# Mutations in a minibinder against Arthrobacter serine O-acetyltransferase

The binder covers a surface of Arthrobacter serine O-acetyltransferase made mostly of loops, with a small helical contribution. This surface mixes charged side chains with small hydrophobic ones and exposed backbone.

Target sequence: MGRPHIQLILVLFRLAQQNRRKHGIVYRALDPFFSLAYRLPSLFLCGIDIPVSTRIGPRLSIHHGLGVVVNAKTVIGSDVTIRQGVTLGNKAGGAAPVLGDAVEIGASALVIGAVEIGSQAVVGAGAVVTKSVRSCATVVGNPARELRREDTRRISEQSDKRE

Starting minibinder, 88 residues: GPSDMKEIKEKIKVDGEEIDAEILINKNSVYVLFPDLRRVSFPAKARKEVYKNKDAKLKPTVDEDSNFSEEDLEEITKVVVEVLRKLQ

Predicted starting complex, target first:
């Protein structure tokens, strides 16, 4: 589950996006206030860098959050989980990653470039992903490679023992 | 290797106005992205279904508070089908 301050900044993110979606001079005048109300606590209190313009589906879950950096062009589906230290970035001048639904991104993972992370895929902690990941697959390592079913069980057991 | 993603810009009529939208065509999904940050998605098999069937009935998925009308969703779907056919 997320911490209360992370839940708060996610609510502020949605409010800033909702204001930006509306048309009219009043809403445009309010945009800096909504944006700052979200960006200041997210950046300086939580250490989370997710621009207001980022297209993110409902029920995003961020665990711990410190050091999360997401490029504005990133597209994130519904029910995605992201842990601390994750970077979702573009490659020099290229498109940013697209994450499907119910994707899990482990702590300190890097997902770089015009790649797709298929729905229900799991990116292991510390993985460096520069190629697309098929739906429901688990990838680990640098460069990230798909795991067999038995290897997935061992990784899950190691994660449970870590604090 | 080459990018797994194709970006196509199209004008789509939404709320009675033509809006510039981006269509992202990926291996696992197709997204339609609007300047007001709304998005519409189609399943991975949309490309295959459009190729197989002239009367393809794609079912879009939208975020809970997007407020697209049925007419808008039909227009968005029509444009996506046309784009996918041109790529075949």
């Amino acid at each position: 589950m997320g911490r209360p301050h992370i839940q708060l900044i996610l609510v502020l993110f949605r409010l800033a996006q909702q204001n930006r979606r509306k048309h009219g001079i009043v809403y445009r005048a309010l945009d800096p206030f909504f944006s700052l109300a979200y960006r200041l606590p997210s950046l300086f209190l939580c250490g989370i860098d997710i621009p207001v313009s980022t297209r993110i589906g409902p029920r995003l879950s961020i665990h711990h959050g410190l050091g999360v950096v997401v490029n504005a062009k990133t597209v994130i589906g519904s029910d995605v989980t992201i842990r601390q230290g994750v970077t979702l970035g573009n490659k020099a001048g290229g498109a940013a990653p697209v994450l499907g639904d119910a994707v899990e991104i482990g702590a300190s993972a890097l997902v770089i470039g015009a790649v797709e992370i298929g729905s229900q895929a799991v990116v292991g902690a510390g993985a460096v992903v520069t190629k697309s990941v098929r739906s429901c697959a688990t990838v680990v390592g640098n460069p990230a490679r798909e795991l067999r079913r038995e290897d997935t069980r061992r990784i899950s057991e190691q994660s449970d023992k870590r604090e | 290797g080459p990018s797994d993603m194709k970006e196509i810009k199209e004008k789509i009529k939404v709320d009675g106005e033509e809006i510039d939208a981006e269509i992202l065509i990926n291996k696992n999904s197709v997204y339609v992205l609007f300047p007001d940050l709304r998005r519409v998605s189609f399943p991975a098999k949309a490309r295959k279904e459009v190729y197989k069937n002239k009367d393809a009935k794609l079912k879009p998925t939208v975020d809970e508070d997007s407020n697209f009308s049925e007419e808008d969703l039909e227009e968005i779907t029509k444009v996506v089908v046309e784009v996918l056919r041109k790529l075949q």

All structures are computed, and each mutation's effect is inferred from the predicted interface rather than measured.

In the starting complex, the binder loop from Asn26 to Ser29 gathers around target Glu116. Binder Met5, Tyr31 and Leu33 cover a hydrophobic patch that includes target Val75 and Val98, while binder Glu64 and Asp65 form salt bridges with target Arg59 and Arg21, respectively. Every mutation is in the binder. Each mutant is built on and compared with the current lead, the best design so far.

## 1. Asp36→Gly

Predicted binding with Asp36→Gly worsens. Binder Asp36 sits in a loop and only grazes target Arg21, yet the mutant cannot be placed reliably on the target. So slight a contact explains little, although glycine may make the loop too flexible. The starting design remains the current lead.

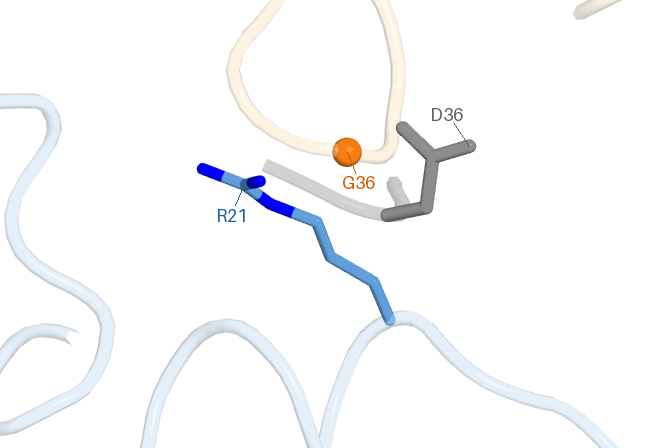
Asp36→Gly near target Arg21, with the old side chain in gray, the new residue in orange and the target in blue. These views use one predicted model apiece and draw its polar contacts as dashes; the text follows the consensus of the predictions, so the two can differ.

## 2. Asn28→Arg + Asp36→Asn + Asp65→Thr

The Asn28→Arg + Asp36→Asn + Asp65→Thr mutant is predicted to bind less strongly and is set aside. In the current lead, binder Asn28 hydrogen-bonds to target Glu116, and both aspartates lie near target Arg21. The mutant has no dependable binding position. Removing negative charge beside the arginine may contribute, but these loop mutations cannot be separated.

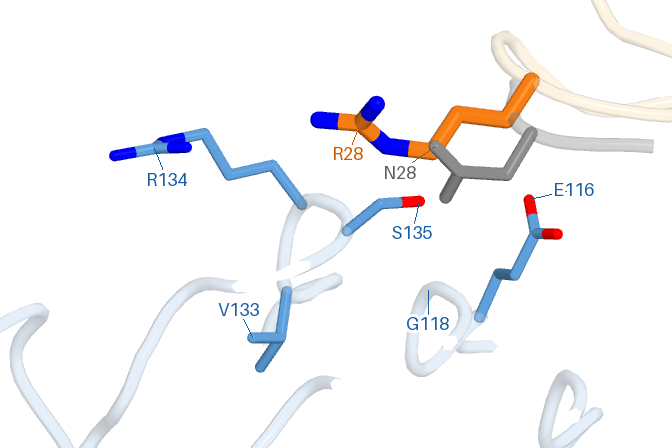
Asn28→Arg with target Glu116, Gly118, Val133 and Arg134.

## 3. Phe34→Gln + Leu37→Arg

With Phe34→Gln + Leu37→Arg, the binder is modelled to hold the target less firmly. Binder Phe34, on strand 3, makes a backbone hydrogen bond to target Arg55, and binder Leu37, on strand 4, rests against target Gln17 and Ser53. The mutant's placement is uncertain. An added arginine may be repelled by this arginine-rich region, though either mutation could be responsible. Neither is kept.

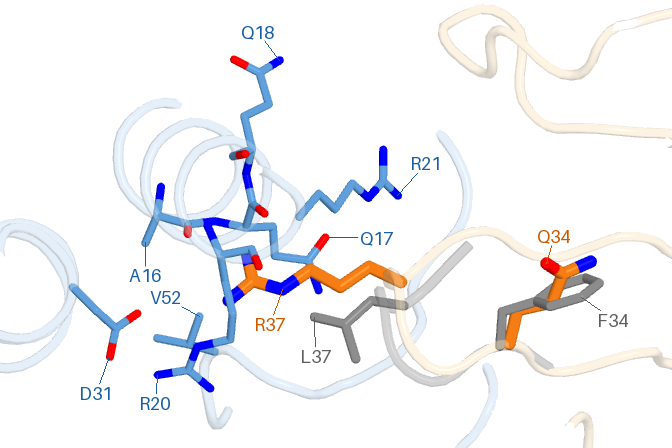
Leu37→Arg + Phe34→Gln, laid onto the earlier design's pose, with target Gln17, Arg20, Arg21 and Val52.

## 4. Arg39→Asn

The computed effect of Arg39→Asn on binding is unfavorable. Binder Arg39, on strand 4, only brushes target Gly57 and the stretch from Ile76 to Ser78. With asparagine, no convincing complex emerges, which these marginal contacts do not explain. The current lead is unchanged.

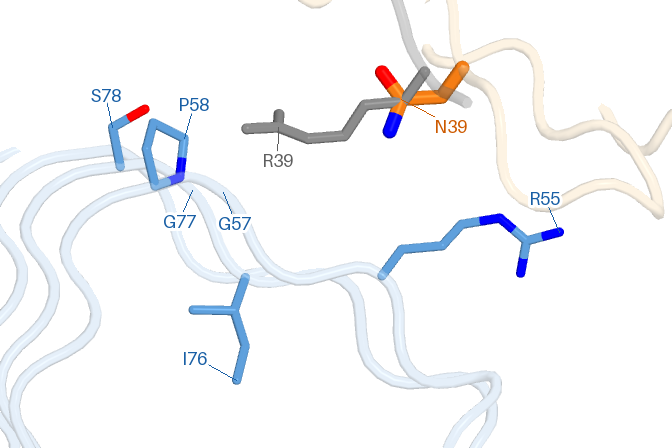
Arg39→Asn with target Gly57, Ile76, Gly77 and Ser78.

## 5. Asn26→His + Leu33→Phe + Arg39→Met

Versus the current lead, the Asn26→His + Leu33→Phe + Arg39→Met mutant is predicted to be the weaker binder and is dropped. Beforehand, binder Asn26 lies against target Glu116, and binder Leu33 against target Arg55 and Val75. The mutant's own contacts are too uncertain to read. A rigid ring may fit poorly in the leucine's place, but the histidine or the loss of charge at binder position 39 could also matter.

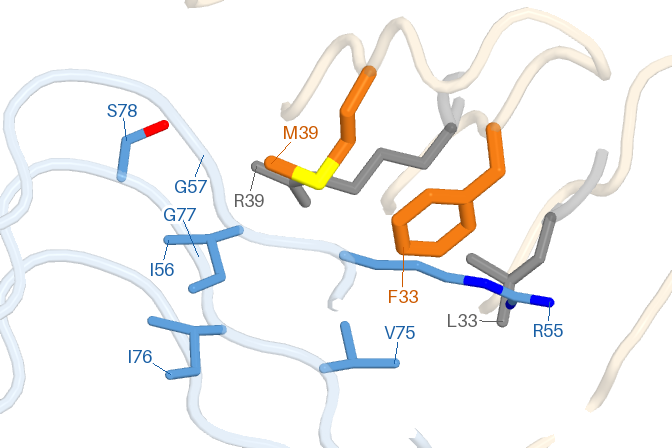
Arg39→Met + Leu33→Phe with target Arg55, Val75, Ile76 and Ser78.

## 6. Asn28→Tyr

For the Asn28→Tyr mutant, binding is expected to be far stronger than the current lead's. This loop position gives up its side-chain hydrogen bond to target Glu116 and its contact with Gly118, but keeps the backbone bond to Glu116. The tyrosine lies against target Glu116, Ser132, Val133 and Arg134, and this broader coverage probably outweighs the lost bond.

Elsewhere, binder Tyr31 reaches target Val75, binder Asp36 gains a backbone hydrogen bond to target Arg21, and binder Asp63 leaves target Pro58. The mutant becomes the current lead.

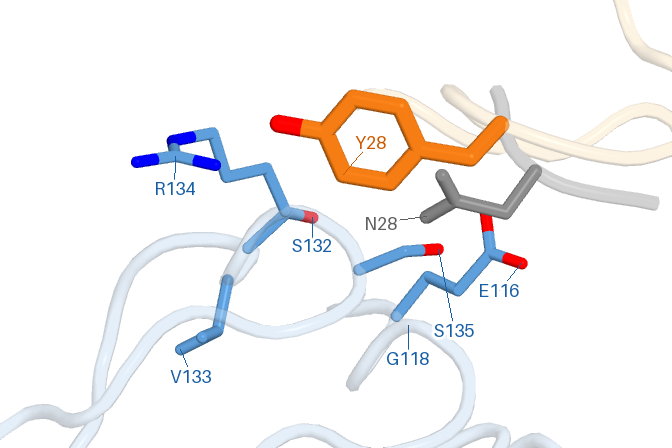
Asn28→Tyr with target Glu116, Ser132, Val133 and Arg134.

## 7. Asp4→Asn + Tyr28→Phe

Modelled binding with Asp4→Asn + Tyr28→Phe worsens. Phenylalanine preserves the tyrosine's contacts, while binder loop position 4 loses its faint contact with target Ala114 and Ser132, and binder Leu37 parts from target Arg21. The contacts do not reveal whether the missing hydroxyl or the missing charge matters more. The binder retains Asp4 and Tyr28.

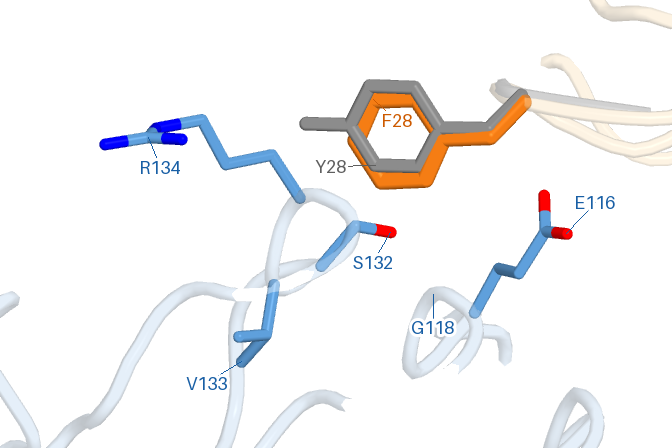
Tyr28→Phe with target Glu116, Ser132, Val133 and Arg134.

## 8. Ser29→Tyr + Leu33→Tyr

The Ser29→Tyr + Leu33→Tyr mutant is predicted to bind far less strongly and is discarded. In the current lead, binder Ser29 hydrogen-bonds to target Glu116, and binder Leu33 leans on target Arg55. The mutant finds no well-defined position on the target. Both replacements add bulk, so crowding at either site is plausible.

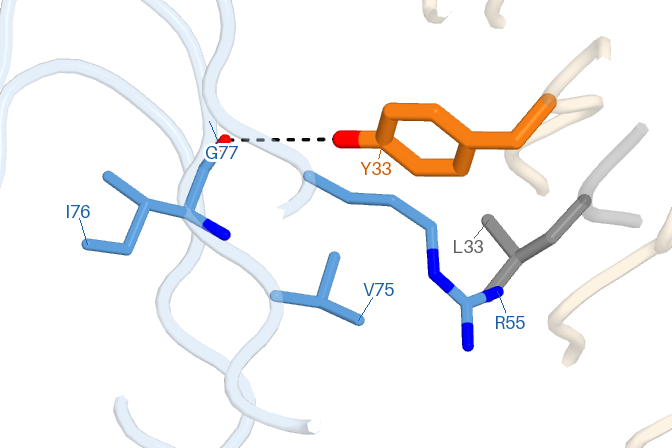
Leu33→Tyr with target Arg55, Val75, Ile76 and Gly77.

## 9. Ile25→Val + Asn26→Ala + Arg39→Gln

With Ile25→Val + Asn26→Ala + Arg39→Gln, the binder is expected to hold the target more firmly. Binder position 25, on strand 2, has no lasting target contact before or after, and Ala26 still touches target Glu116. Binder Arg39, which by now forms a salt bridge with target Asp101, gives way to a glutamine that hydrogen-bonds to the backbone of target Ile76. Glutamine may reach where the shorter asparagine of mutant 4 cannot, though its effect is not isolated.

Binder Asp4 gains a hydrogen bond to the backbone of target Ser132. Binder Tyr31 trades target Val75 for packing and hydrogen bonding with Glu116, and binder Leu37 loses contact with target Arg21. All three mutations carry forward.

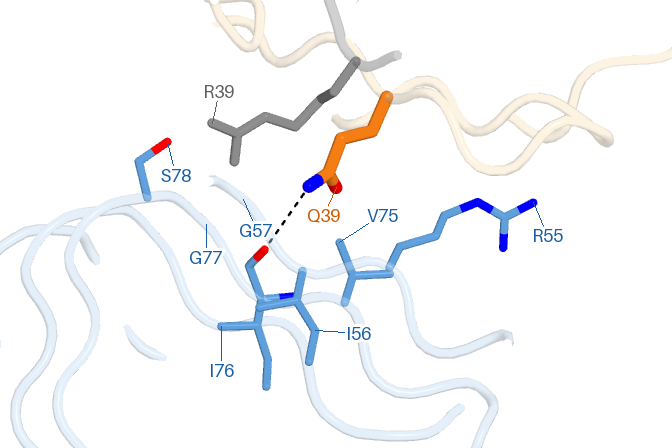
Arg39→Gln with target Gly57, Val75, Ile76 and Ser78.

## 10. Thr61→Lys + Thr77→Ser

The computed effect of Thr61→Lys + Thr77→Ser on binding is favorable. Binder Thr61, in a loop, scarcely reaches target Asp101, whereas lysine lies against it, forms a salt bridge with it and hydrogen-bonds to target Ser78. Binder position 77, in helix 2, has no persistent target contact in either form. The long, positive side chain offers a plausible explanation, although the mutations are only tested together. Both enter the current lead.

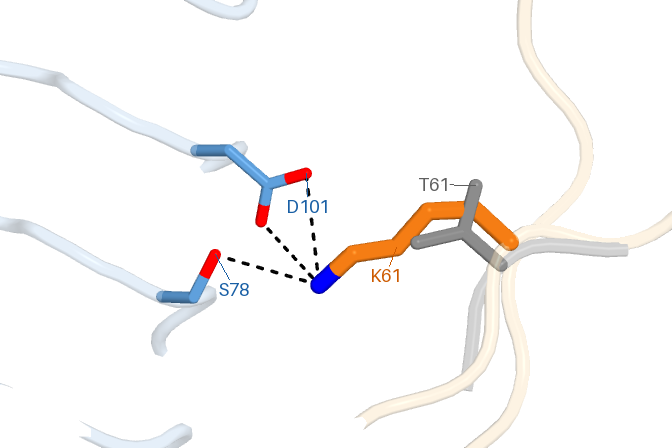
Thr61→Lys with target Ser78 and Asp101.

## 11. Tyr31→Leu

Versus the current lead, the Tyr31→Leu mutant is predicted to be a much weaker binder. Leucine at this strand 3 position still meets target Val98 but loses the packing and hydrogen bond with Glu116. Binder Lys27 and Lys61 also lose packing against target Ser132 and Asp101, respectively, though binder Asp63 gains a hydrogen bond to target Ser78. Tyrosine is kept; its advantage probably lies in serving both a hydrophobic and a polar partner.

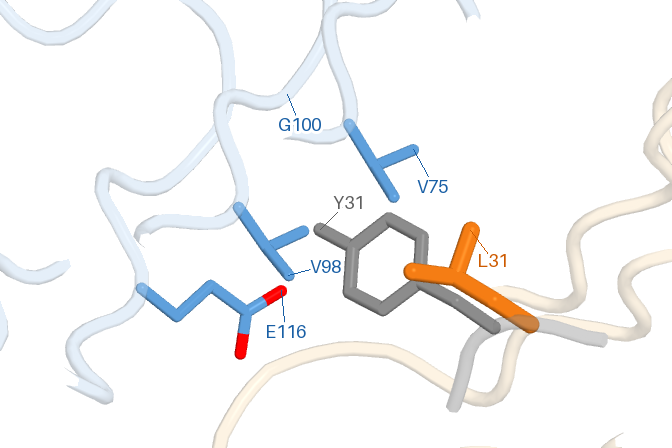
Tyr31→Leu with target Val75, Val98, Gly100 and Glu116.

## 12. Lys61→Tyr

For the Lys61→Tyr mutant, binding is expected to be weaker than the current lead's. Tyrosine still rests on target Asp101, but the salt bridge and the hydrogen bond to target Ser78 disappear. This suggests that packing alone cannot replace lysine's charged amino group, and the binder keeps Lys61.

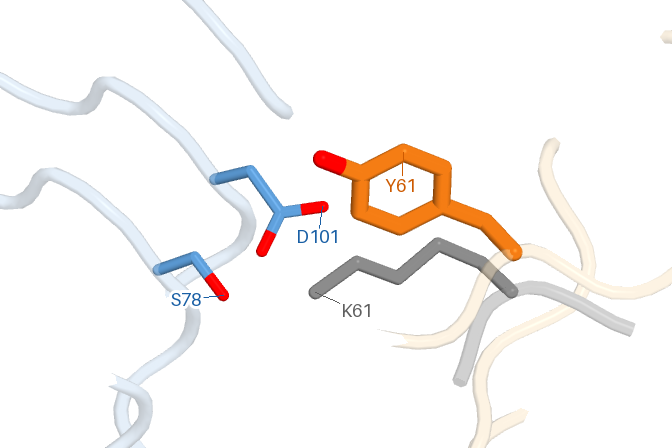
Lys61→Tyr with target Ser78 and Asp101.

## 13. Leu33→Tyr + Phe34→Asp + Glu64→Gln

Predicted binding with Leu33→Tyr + Phe34→Asp + Glu64→Gln worsens sharply. Binder Tyr33 keeps contact with target Val75, but positions 33 and 34 both let go of target Arg55, and the neutral Gln64 loses the salt bridge to target Arg59. Binder Leu37, Gln39 and Lys61 also lose interactions.

New salt bridges from binder Glu7 and Glu22 to target Arg55, and contact between binder Tyr31 and target Gly100, do not compensate. Such widespread changes suggest a shifted interface, and the mutant is set aside.

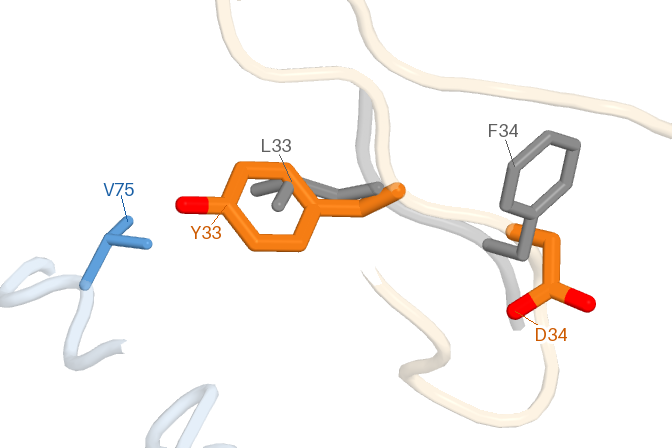
Leu33→Tyr + Phe34→Asp near target Val75, with the old binder laid onto the new pose.

## 14. Asp4→Asn + Met5→Val + Leu37→Ile

The Asp4→Asn + Met5→Val + Leu37→Ile mutant is modelled to bind less strongly. Binder Asn4 still hydrogen-bonds to target Ser132, but no longer to its backbone. The shorter Val5 keeps target Ala114 and Val115 but misses Val98, and binder Ile37 exchanges target Gln17 for Arg20. Binder Tyr31 also loses packing against target Glu116. Any of these changes could contribute, and the current lead stands.

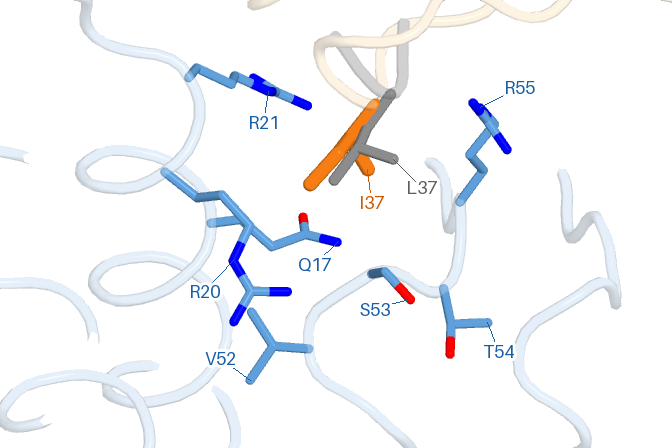
Leu37→Ile with target Gln17, Arg20, Ser53 and Arg55.

## 15. Leu24→Phe + Leu33→Thr + Glu64→Met

With Leu24→Phe + Leu33→Thr + Glu64→Met, the binder is predicted to hold the target less firmly. Binder Phe24, on strand 2, settles against target Val75 and Val98, which leucine only skims. However, the smaller Thr33 hardly reaches target Arg55 and Val75, and Met64 loses the salt bridge to target Arg59.

Binder Phe34 and Asp36 also lose their backbone hydrogen bonds, and Leu37 leaves target Gln17. These losses appear to outweigh new polar contacts from binder Glu22 and Asp63. None of the mutations is kept.

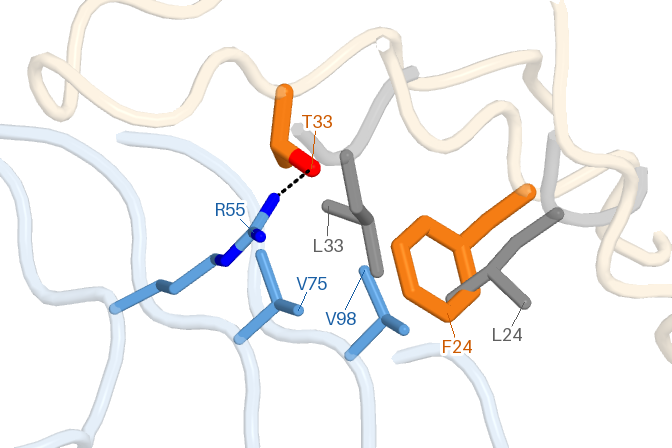
Leu24→Phe + Leu33→Thr with target Arg55, Val75 and Val98.

## 16. Phe34→Ile

Phe34→Ile has essentially no effect on computed binding. The hydrogen bond to target Arg55 survives, presumably because it comes from the binder's backbone. Binder Tyr28 loses packing against target Ser132 without evident cost. The current lead keeps Phe34.

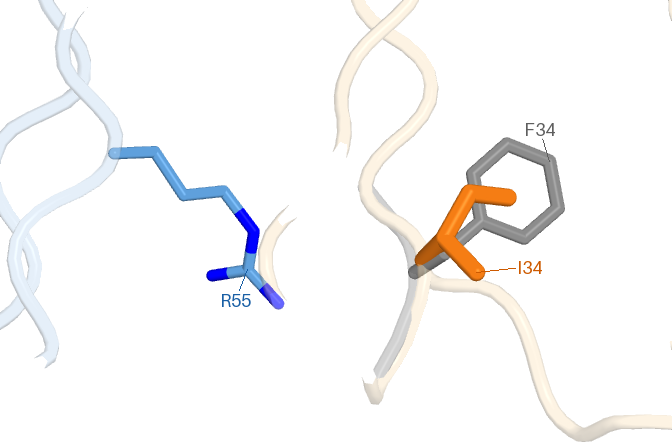
Phe34→Ile with target Arg55.

## Final design and target preferences

The best design is mutant 10, which is predicted to bind far more strongly than the start and has a confidently modelled interface. It carries Ile25→Val + Asn26→Ala + Asn28→Tyr + Arg39→Gln + Thr61→Lys + Thr77→Ser.

Final sequence: GPSDMKEIKEKIKVDGEEIDAEILVAKYSVYVLFPDLRQVSFPAKARKEVYKNKDAKLKPKVDEDSNFSEEDLEEISKVVVEVLRKLQ

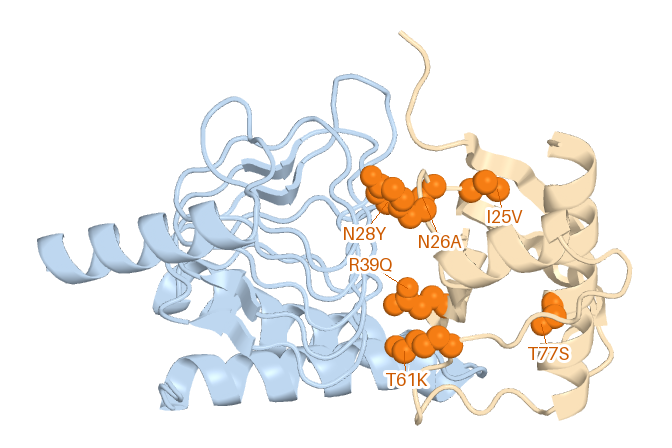
The final complex, with the target in pale blue, the binder in pale orange and side chains that differ from the start as orange spheres.

Above all, the predictions favor surrounding target Glu116 with hydrogen bonds, from the backbone of binder residues 27 to 29 and the hydroxyls of Ser29 and Tyr31. The binder's tyrosines have the clearest support: Tyr28 covers target Ser132 to Arg134, and Tyr31 spans target Val98 and Glu116. A long, positive side chain is favored at binder position 61, facing target Asp101 and Ser78.

With less certainty, since the evidence comes from combined mutations, the predictions favor binder Met5, Leu33 and Leu37 for packing, Gln39 for bonding to the target backbone, and acidic residues at binder positions 4 and 64, opposite target Ser132 and Arg59. Binder position 34 accepts either phenylalanine or isoleucine.

In the binder, the predictions disfavor leucine at 31, glycine at 36, asparagine at 39 and tyrosine at 61. Every mutant that replaces Leu33 also fares worse, though always alongside other mutations. Added bulk is favored where it covers more target surface and preserves the backbone hydrogen bonds, but not where it costs a salt bridge.